Side-chain edits in a nanobody directed at a RelE/ParE family toxin

The target was a type II toxin-antitoxin system RelE/ParE family toxin from Chromatiaceae, with the sequence: MRVHWHPSARDEADLAAAFYQRQREGLGRRFLDSLDDAVARASARPGIYPTLAPGIRKCRLKTFPYALVFRGEREIQILAVMHARRTPDYWRNRA

The starting binder was a nanobody of 113 residues, numbered sequentially rather than by an antibody scheme: QVQLVESGGGLVQPGRSLRLSCAASGYDSTLFFAAWYRQAPGKQRELVASIFRNGFTEYADSVKGRFTISRDNGKNTVYLQMNSLKPEDTAVYYCNVGSSKYWGQGTQVTVSS

In silico complex, binder last:
């Protein structure tokens, strides 16, 4: 399964990881581990995740208040690494 | 898959400098995070410095002002410049890139008269 990252989604992931690392040693890495897990789950079974828009789905991270916003089935495009408190459609112009 | 190679360790006198390198291959997500850890005999591995893709850096209090972490994304390489070395800096230094599961074999730094 190929995974592609919108540049803004990569920036969001990097900023989130840096934010958590400032809170406590090791926490930024734990965020990245949780993110890797979410990417793996979305890639393995994309169709089981709830739809945010036609063709676009959300997969929550397990231990952090973030979700992957992604599209595709055979190739997964990560559109956003979205904090739970963000407006849920701010990534729409990335699609 | 992912390979990490640390280098630059050695035996030096107090007050001298060393530059450690960690070359990473086979891993695109190394662009998110890189860090140097160290482990002295009988002690737990501790964070020394970290650098994120957006340029944020963090340092252990014991090395602030003496050590500088940097990265060369074109070479997929992370550096640790260690100035004003002290005997207390003696340890095996490990790099860690990407997620927490990728580590190198380590490079020995010994600071001794």

The site on the toxin comprised an N-terminal strand carrying Arg2, Val3 and Trp5, helical stretches from Arg10 to Arg22 and from Arg29 to Ala40, and the loop between them. All structures and outcomes were computed, so each verdict reflects a predicted interface and not an assay. The starting nanobody, which could not be placed reliably on the toxin, served as the first lead, and each mutant was made from and compared with the current lead.

Applied to the starting design, R53P/G98Q was predicted to disfavor binding. Proline removed a positive charge from CDR2 and restricted its backbone, while glutamine replaced a flexible glycine in CDR3. Neither design had a dependable pose, so no contact could account for the loss.

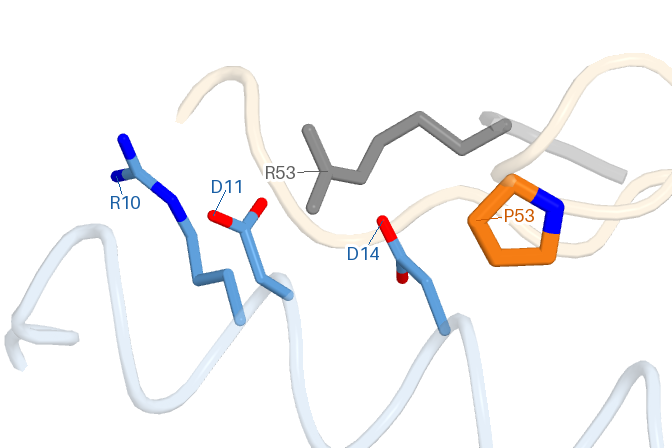
R53P near the target's Arg10, Asp11 and Asp14, with the old side chain in gray, the new one in orange and target residues in blue. In every panel, a dashed line is a polar contact in that particular model; the text goes by what most predictions agree on, which may be fewer bonds.

N54D/E58T was a predicted loss for binding. The pair effectively moved a negative charge along CDR2, from position 58 to 54. The binding mode remained uncertain, and the two effects could not be separated.

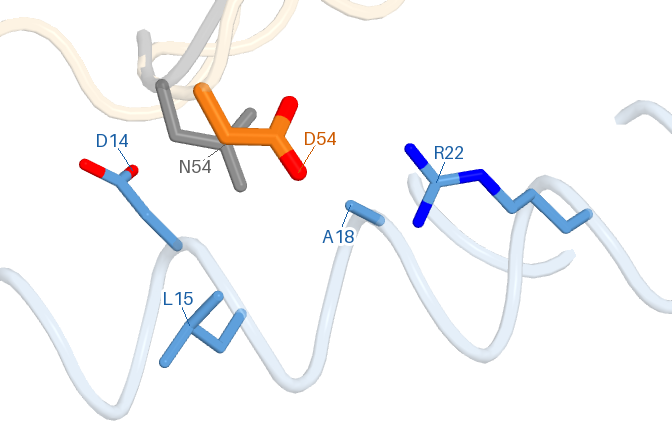
N54D with the target's Asp14, Leu15, Ala18 and Arg22.

After N54L/F56Y/S99W, the model suggested looser binding. All three side chains grew, two in CDR2 and one in CDR3, but the added bulk did not settle the nanobody on the toxin.

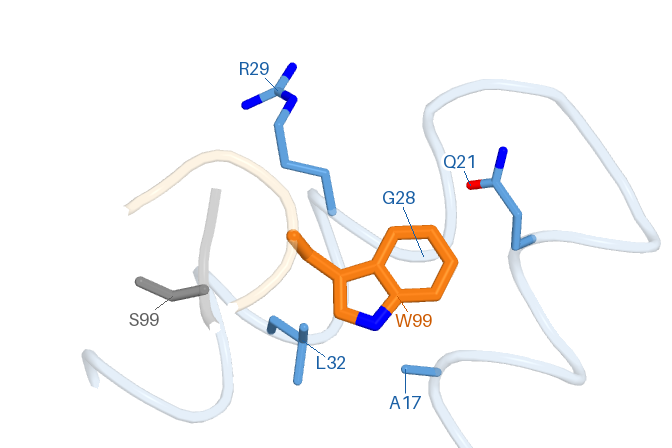
S99W with the target's Ala17, Gln21, Arg29 and Leu32, the old binder overlaid on the new pose.

Y27Q/F32I/R53Y disfavored binding in the prediction. It removed two aromatic rings from CDR1 and introduced one in place of the CDR2 arginine. Again there were no trustworthy contacts to interpret.

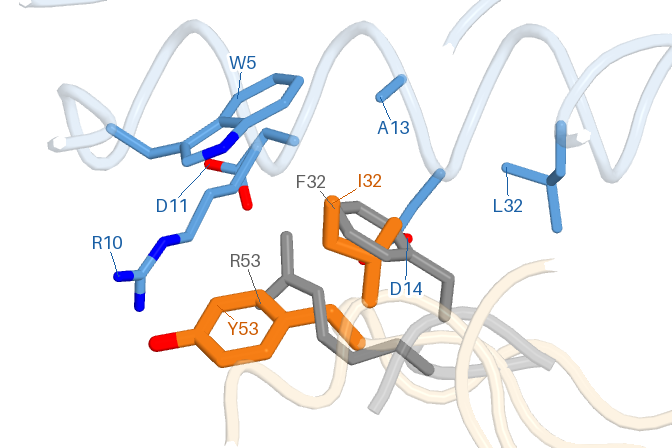
F32I and R53Y with the target's Trp5, Arg10, Asp14 and Leu32.

Y27E/F32D was computed to be a loss for binding. Here the same two CDR1 rings became carboxylates, which are costly to bury without a polar partner, although the uncertain pose left that explanation untested.

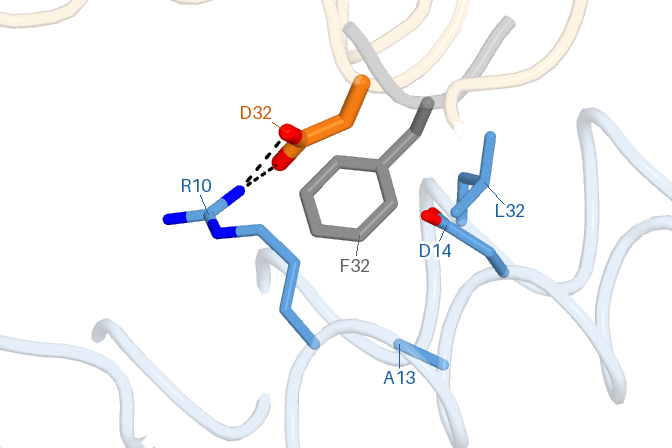
F32D with the target's Arg10, Ala13, Asp14 and Leu32.

With R53I/S100T, the binder was expected to bind more loosely. Both replacements were β-branched, one in CDR2 and one in CDR3, and the complex remained too poorly defined to show why they fared worse.

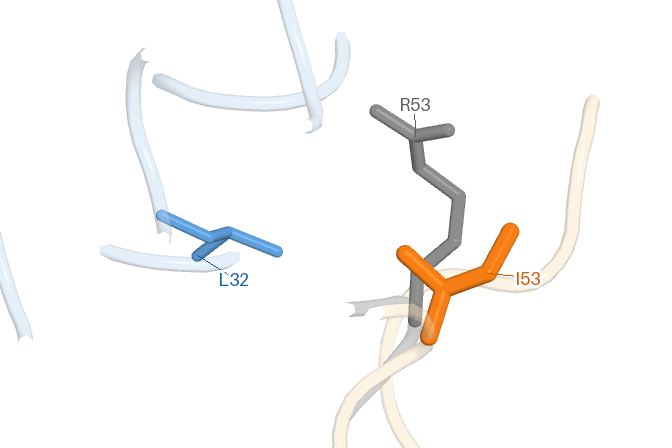
R53I with the target's Leu32, the old binder overlaid on the new pose.

Applied to the starting design, S29G was predicted to favor binding, and this mutant became the current lead. The nanobody now adopted a credible pose, yet its Gly29 made no consistent contact with the toxin. Glycine permits backbone angles that serine disfavors, so the edit may have acted indirectly, allowing CDR1 to present its other residues.

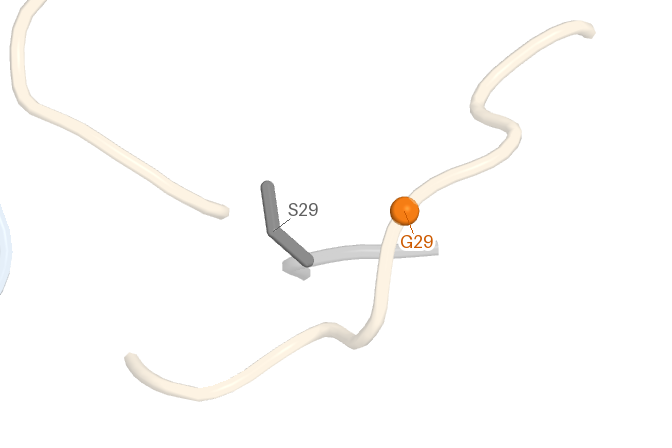
S29G, with the old binder overlaid on the new pose and no target residue near enough to be drawn.

F33K/N54I was a predicted gain for binding and was carried forward. In CDR1, Phe33 had rested against the target's Arg29 and Leu32; lysine kept both contacts and added a salt bridge to the target's Asp33. In CDR2, Asn54 had only grazed the toxin's Asp14 and Ala18, whereas isoleucine lay against both. Elsewhere, the binder's Asp28, Phe32 and Phe52 gained packing contacts, Arg53 and Glu58 lost some, and Tyr37 gave up a hydrogen bond to the target's Arg29. Either the new charge pair or the fuller packing could have supplied the gain.

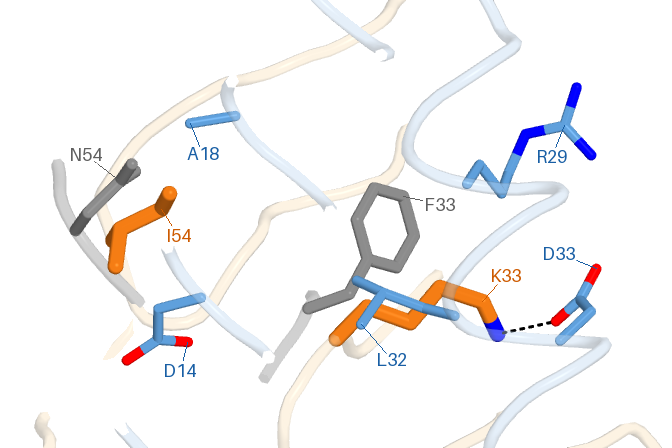
F33K and N54I with the target's Asp14, Ala18, Arg29, Leu32 and Asp33.

After K33Y/R53F/I54L, predicted binding was weaker. Tyrosine preserved the packing of Lys33 but not its salt bridge. The binder's Arg53 had formed another, with the target's Asp14, despite lying close to the like-charged Arg10; phenylalanine touched both residues and made a backbone hydrogen bond to Asp14, but offered no charge. Leu54 shifted from the toxin's Ala18 toward Asp11 and Leu15 while staying on Asp14. New hydrogen bonds from the binder's Tyr37 and Ser100 accompanied the loss of one from Thr30. The removal of two salt bridges from an acidic surface was a plausible cause of the decline.

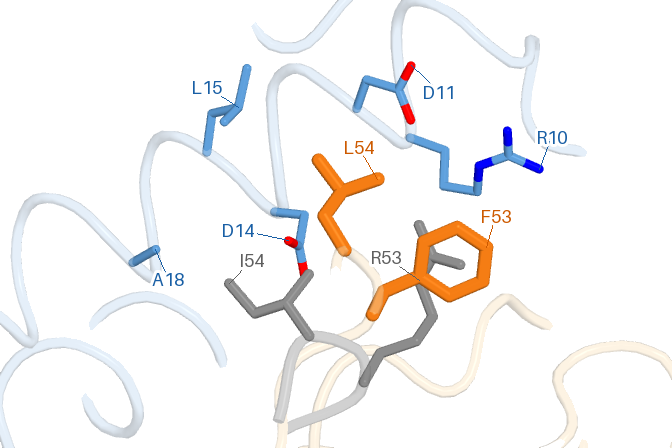
R53F and I54L with the target's Arg10, Asp11, Asp14, Leu15 and Ala18.

Applied to the current lead, G29S/F32W/G98A strongly disfavored binding in the model, and the pose was no longer dependable. The binder's Phe32 had occupied a pocket formed by the target's Trp5, Arg10, Ala13, Asp14, Leu32 and Leu35, which tryptophan may have overfilled. However, the mutant also reversed the helpful S29G edit and added a methyl group at Gly98, which had skirted the target's Asp33 and Asp36. The ring alone could not be blamed.

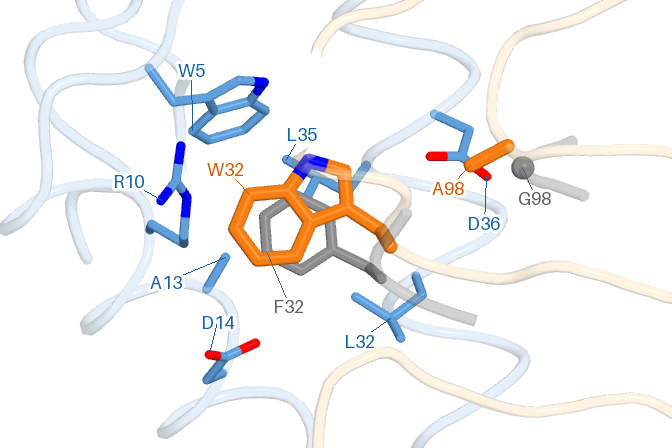
F32W and G98A with the target's Trp5, Arg10, Ala13, Asp14, Leu32, Leu35 and Asp36.

K33Y on its own was binding-neutral by prediction and was not retained. Tyrosine stayed against the target's Arg29 but lost the contact with Leu32 and the salt bridge to Asp33; the binder's Glu58 also lost its salt bridge to that arginine. The lysine's charge was therefore apparently dispensable, and the decline with K33Y/R53F/I54L more probably involved the CDR2 edits.

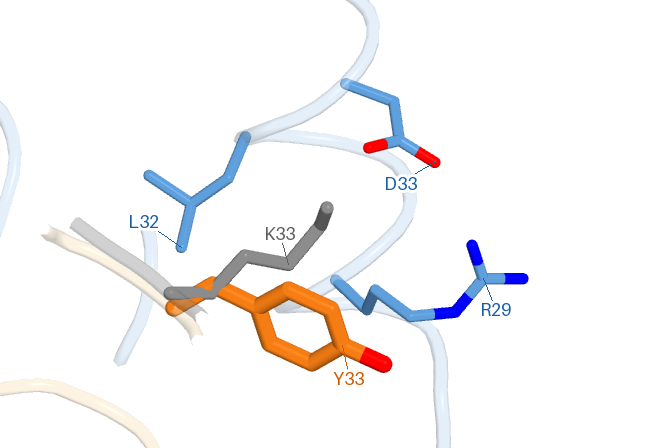
K33Y with the target's Arg29, Leu32 and Asp33.

After T30S/F56L, the binder was expected to hold less tightly. Serine kept the hydrogen bond that Thr30 had made to the target's Arg10 but, lacking the methyl group, no longer nestled against Trp5 and Arg10. Leucine covered the toxin's Ala18 and Gln21, as Phe56 had, but fell short of Arg22. Both edits trimmed nonpolar contact, which probably outweighed a new contact between the binder's Glu58 and the target's Gln21.

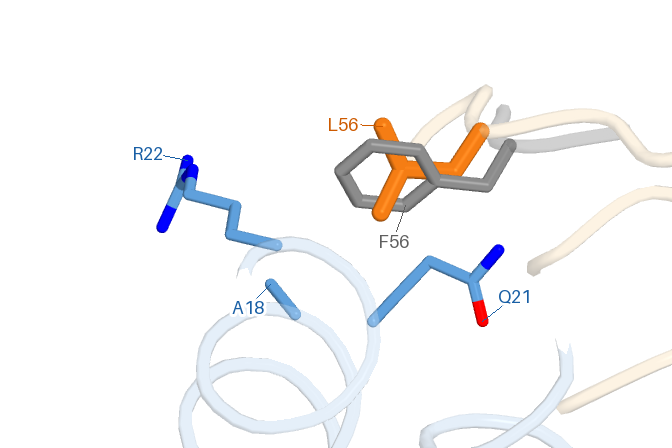
F56L with the target's Ala18, Gln21 and Arg22.

E58A/G98A was predicted to disfavor binding heavily, leaving no reliable pose. The binder's Glu58 had formed a salt bridge with the target's Arg29 and a hydrogen bond to the backbone of Gly26, neither of which an alanine side chain can make. G98A had also been present in the earlier collapse, so crowding or stiffening of CDR3 was an equally reasonable explanation.

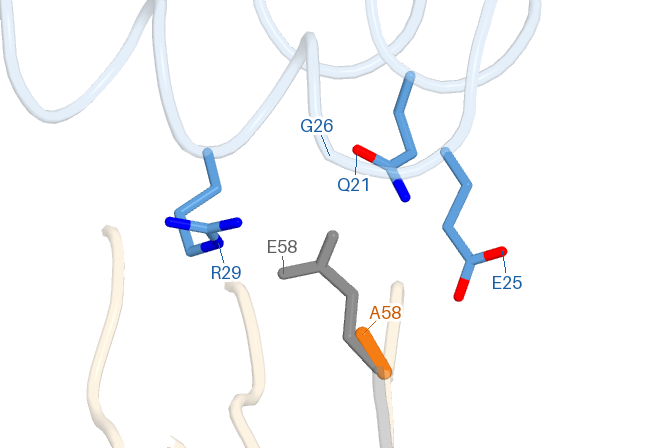
E58A with the target's Gln21, Glu25, Gly26 and Arg29, the mutant overlaid on the earlier design's pose.

K33Y/F52L/S100A was a computed gain for binding and became the current lead. This time Tyr33 lay against the target's Arg29, Leu32 and Asp33, replacing the lysine's salt bridge with a hydrogen bond to Asp33. In CDR2, Leu52 retained the toxin's Ala17 and Gln21 but gave up the contacts of Phe52 with Gly28, Arg29 and Leu32. Position 100 made no persistent contact before or after. Since K33Y alone had been neutral, the gain appeared to require at least one of the other edits; perhaps the smaller leucine left the tyrosine room to settle.

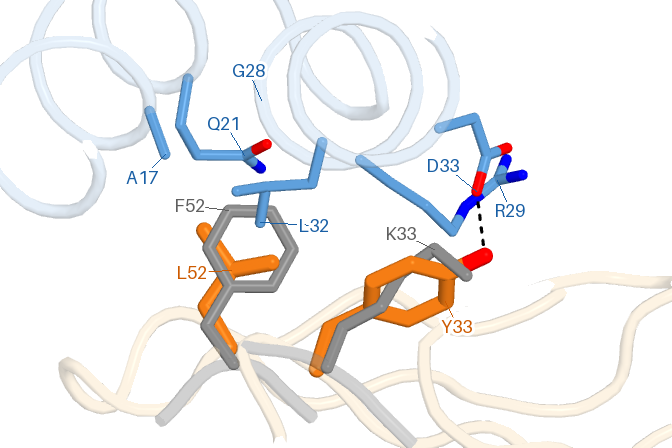
F52L and K33Y with the target's Ala17, Gln21, Gly28, Arg29, Leu32 and Asp33.

After L52T/E58Q/K101I, modelled binding was far weaker and the placement became uncertain. Threonine offered less nonpolar surface where Leu52 had met the target's Ala17 and Gln21. Glutamine removed the charge of Glu58, which had touched the target's Glu25 and paired with Arg29. Lys101, in CDR3, had made no lasting contact. Every mutant that replaced Glu58 had fared worse, although none changed it alone.

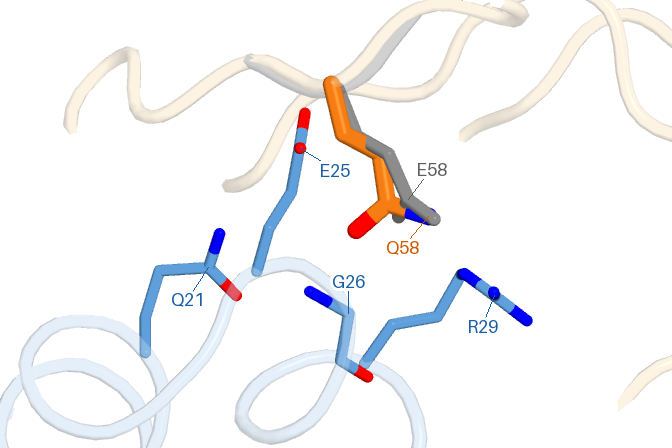
E58Q with the target's Gln21, Glu25, Gly26 and Arg29, the mutant overlaid on the earlier design's pose.

Applied to the current lead, L31I/A34M was predicted to favor binding and was adopted. Neither CDR1 position touched the toxin consistently, before or after. Around them, the binder's Tyr37 gained a hydrogen bond to the target's Arg29, Leu52 reached Ala18, and Glu58 met Gln21. Meanwhile the binder's Thr30 lost its hydrogen bond to Arg10, and Tyr33 withdrew from the target's Asp33. These exchanges did not clearly explain the gain, which may have come from better internal support of the loop.

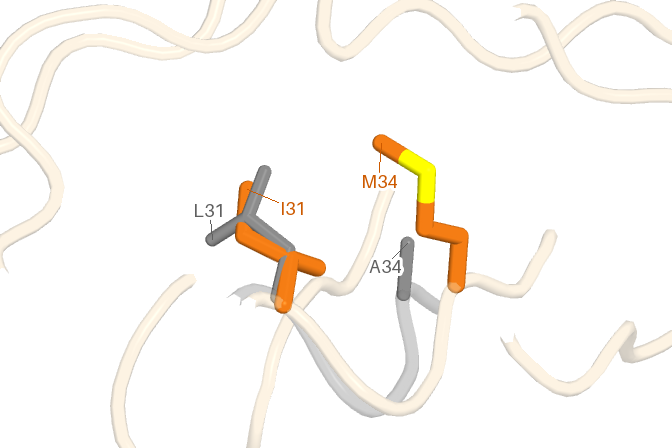
L31I and A34M, with no target residue near enough to be drawn.

F32H/R53F was a large predicted loss for binding, and no credible pose survived. Histidine put a smaller, polar ring where Phe32 had sat among the target's Trp5, Arg10, Ala13, Asp14 and Leu32, while phenylalanine removed the salt bridge from Arg53 to Asp14. An earlier mutant containing R53F had kept its pose, which cast suspicion on the histidine, although the backgrounds differed.

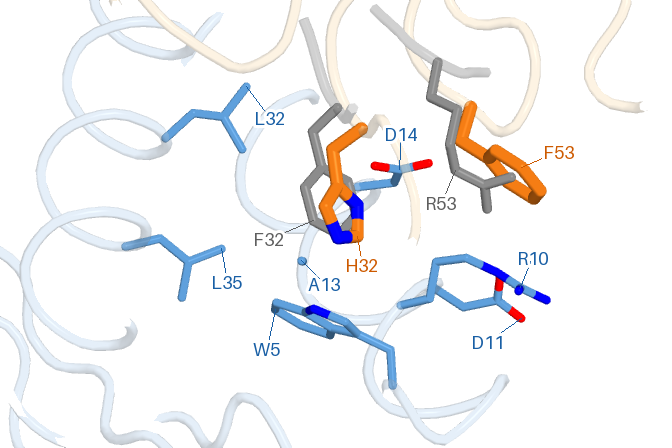
F32H and R53F with the target's Trp5, Arg10, Ala13, Asp14 and Leu32.

After D28E, the binder was expected to bind about as before, and the edit was not kept. Asp28 in CDR1 had lain along the target's Arg2 and Val3 and hydrogen-bonded to the Val3 backbone. The longer glutamate lost that bond and touched Met1 and Arg2 instead, suggesting that this edge of the interface accepted either acid.

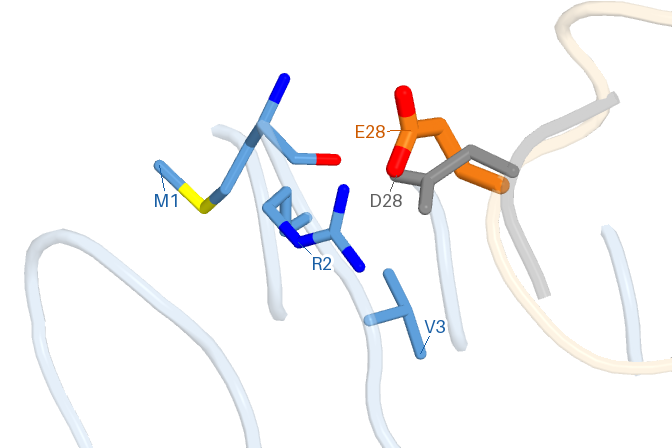
D28E with the target's Met1, Arg2 and Val3.

The best design overall combined S29G, L31I, F33Y, A34M, F52L, N54I and S100A. It had a confidently modelled interface and was predicted to bind far better than the start.

Its sequence was: QVQLVESGGGLVQPGRSLRLSCAASGYDGTIFYMAWYRQAPGKQRELVASILRIGFTEYADSVKGRFTISRDNGKNTVYLQMNSLKPEDTAVYYCNVGSAKYWGQGTQVTVSS

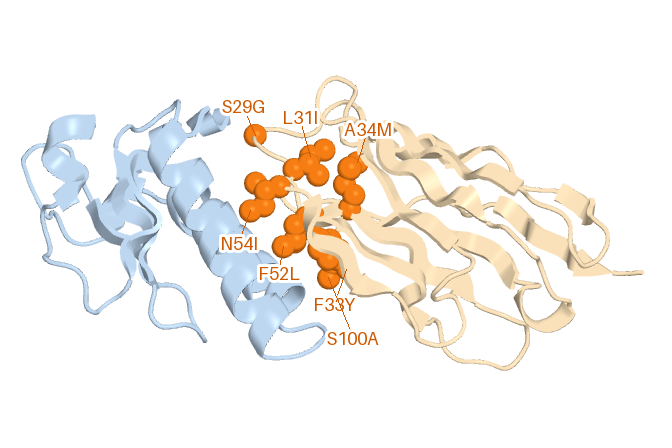
The final complex, with the target in pale blue, the binder in pale orange and side chains that differ from the start as orange spheres.

Taken together, the predictions favored a binder that covered the nonpolar surface of the two helical stretches and met the surrounding charges with polar partners. Phe32 formed the centre, among the target's Trp5, Ala13 and Leu32, supported by Thr30 against Arg10 and by tyrosine or lysine at binder position 33 against the target's Arg29. Hydrophobic side chains at binder positions 52, 54 and 56, finally leucine, isoleucine and phenylalanine, covered the toxin from Asp14 to Gln21. Among the polar partners, the binder's Arg53 and Lys101 paired with the target's Asp14 and Asp36, respectively, and Ser99 and the Ala100 backbone hydrogen-bonded to Asp36 and Asp33. The binder's Tyr37 and Asn96 hydrogen-bonded to the target's Arg29, Glu58 to the Gly26 backbone, and Asp28 to the N-terminal strand.

The predictions also favored residues that made little direct contact, most clearly the binder's Gly29, and Ile31 with Met34 as a pair. They argued against replacing Phe32, removing the charge of Arg53 or Glu58, shrinking Thr30 and Phe56 together, or adding a side chain at Gly98, although each of these cautions rested on mutants that carried several edits.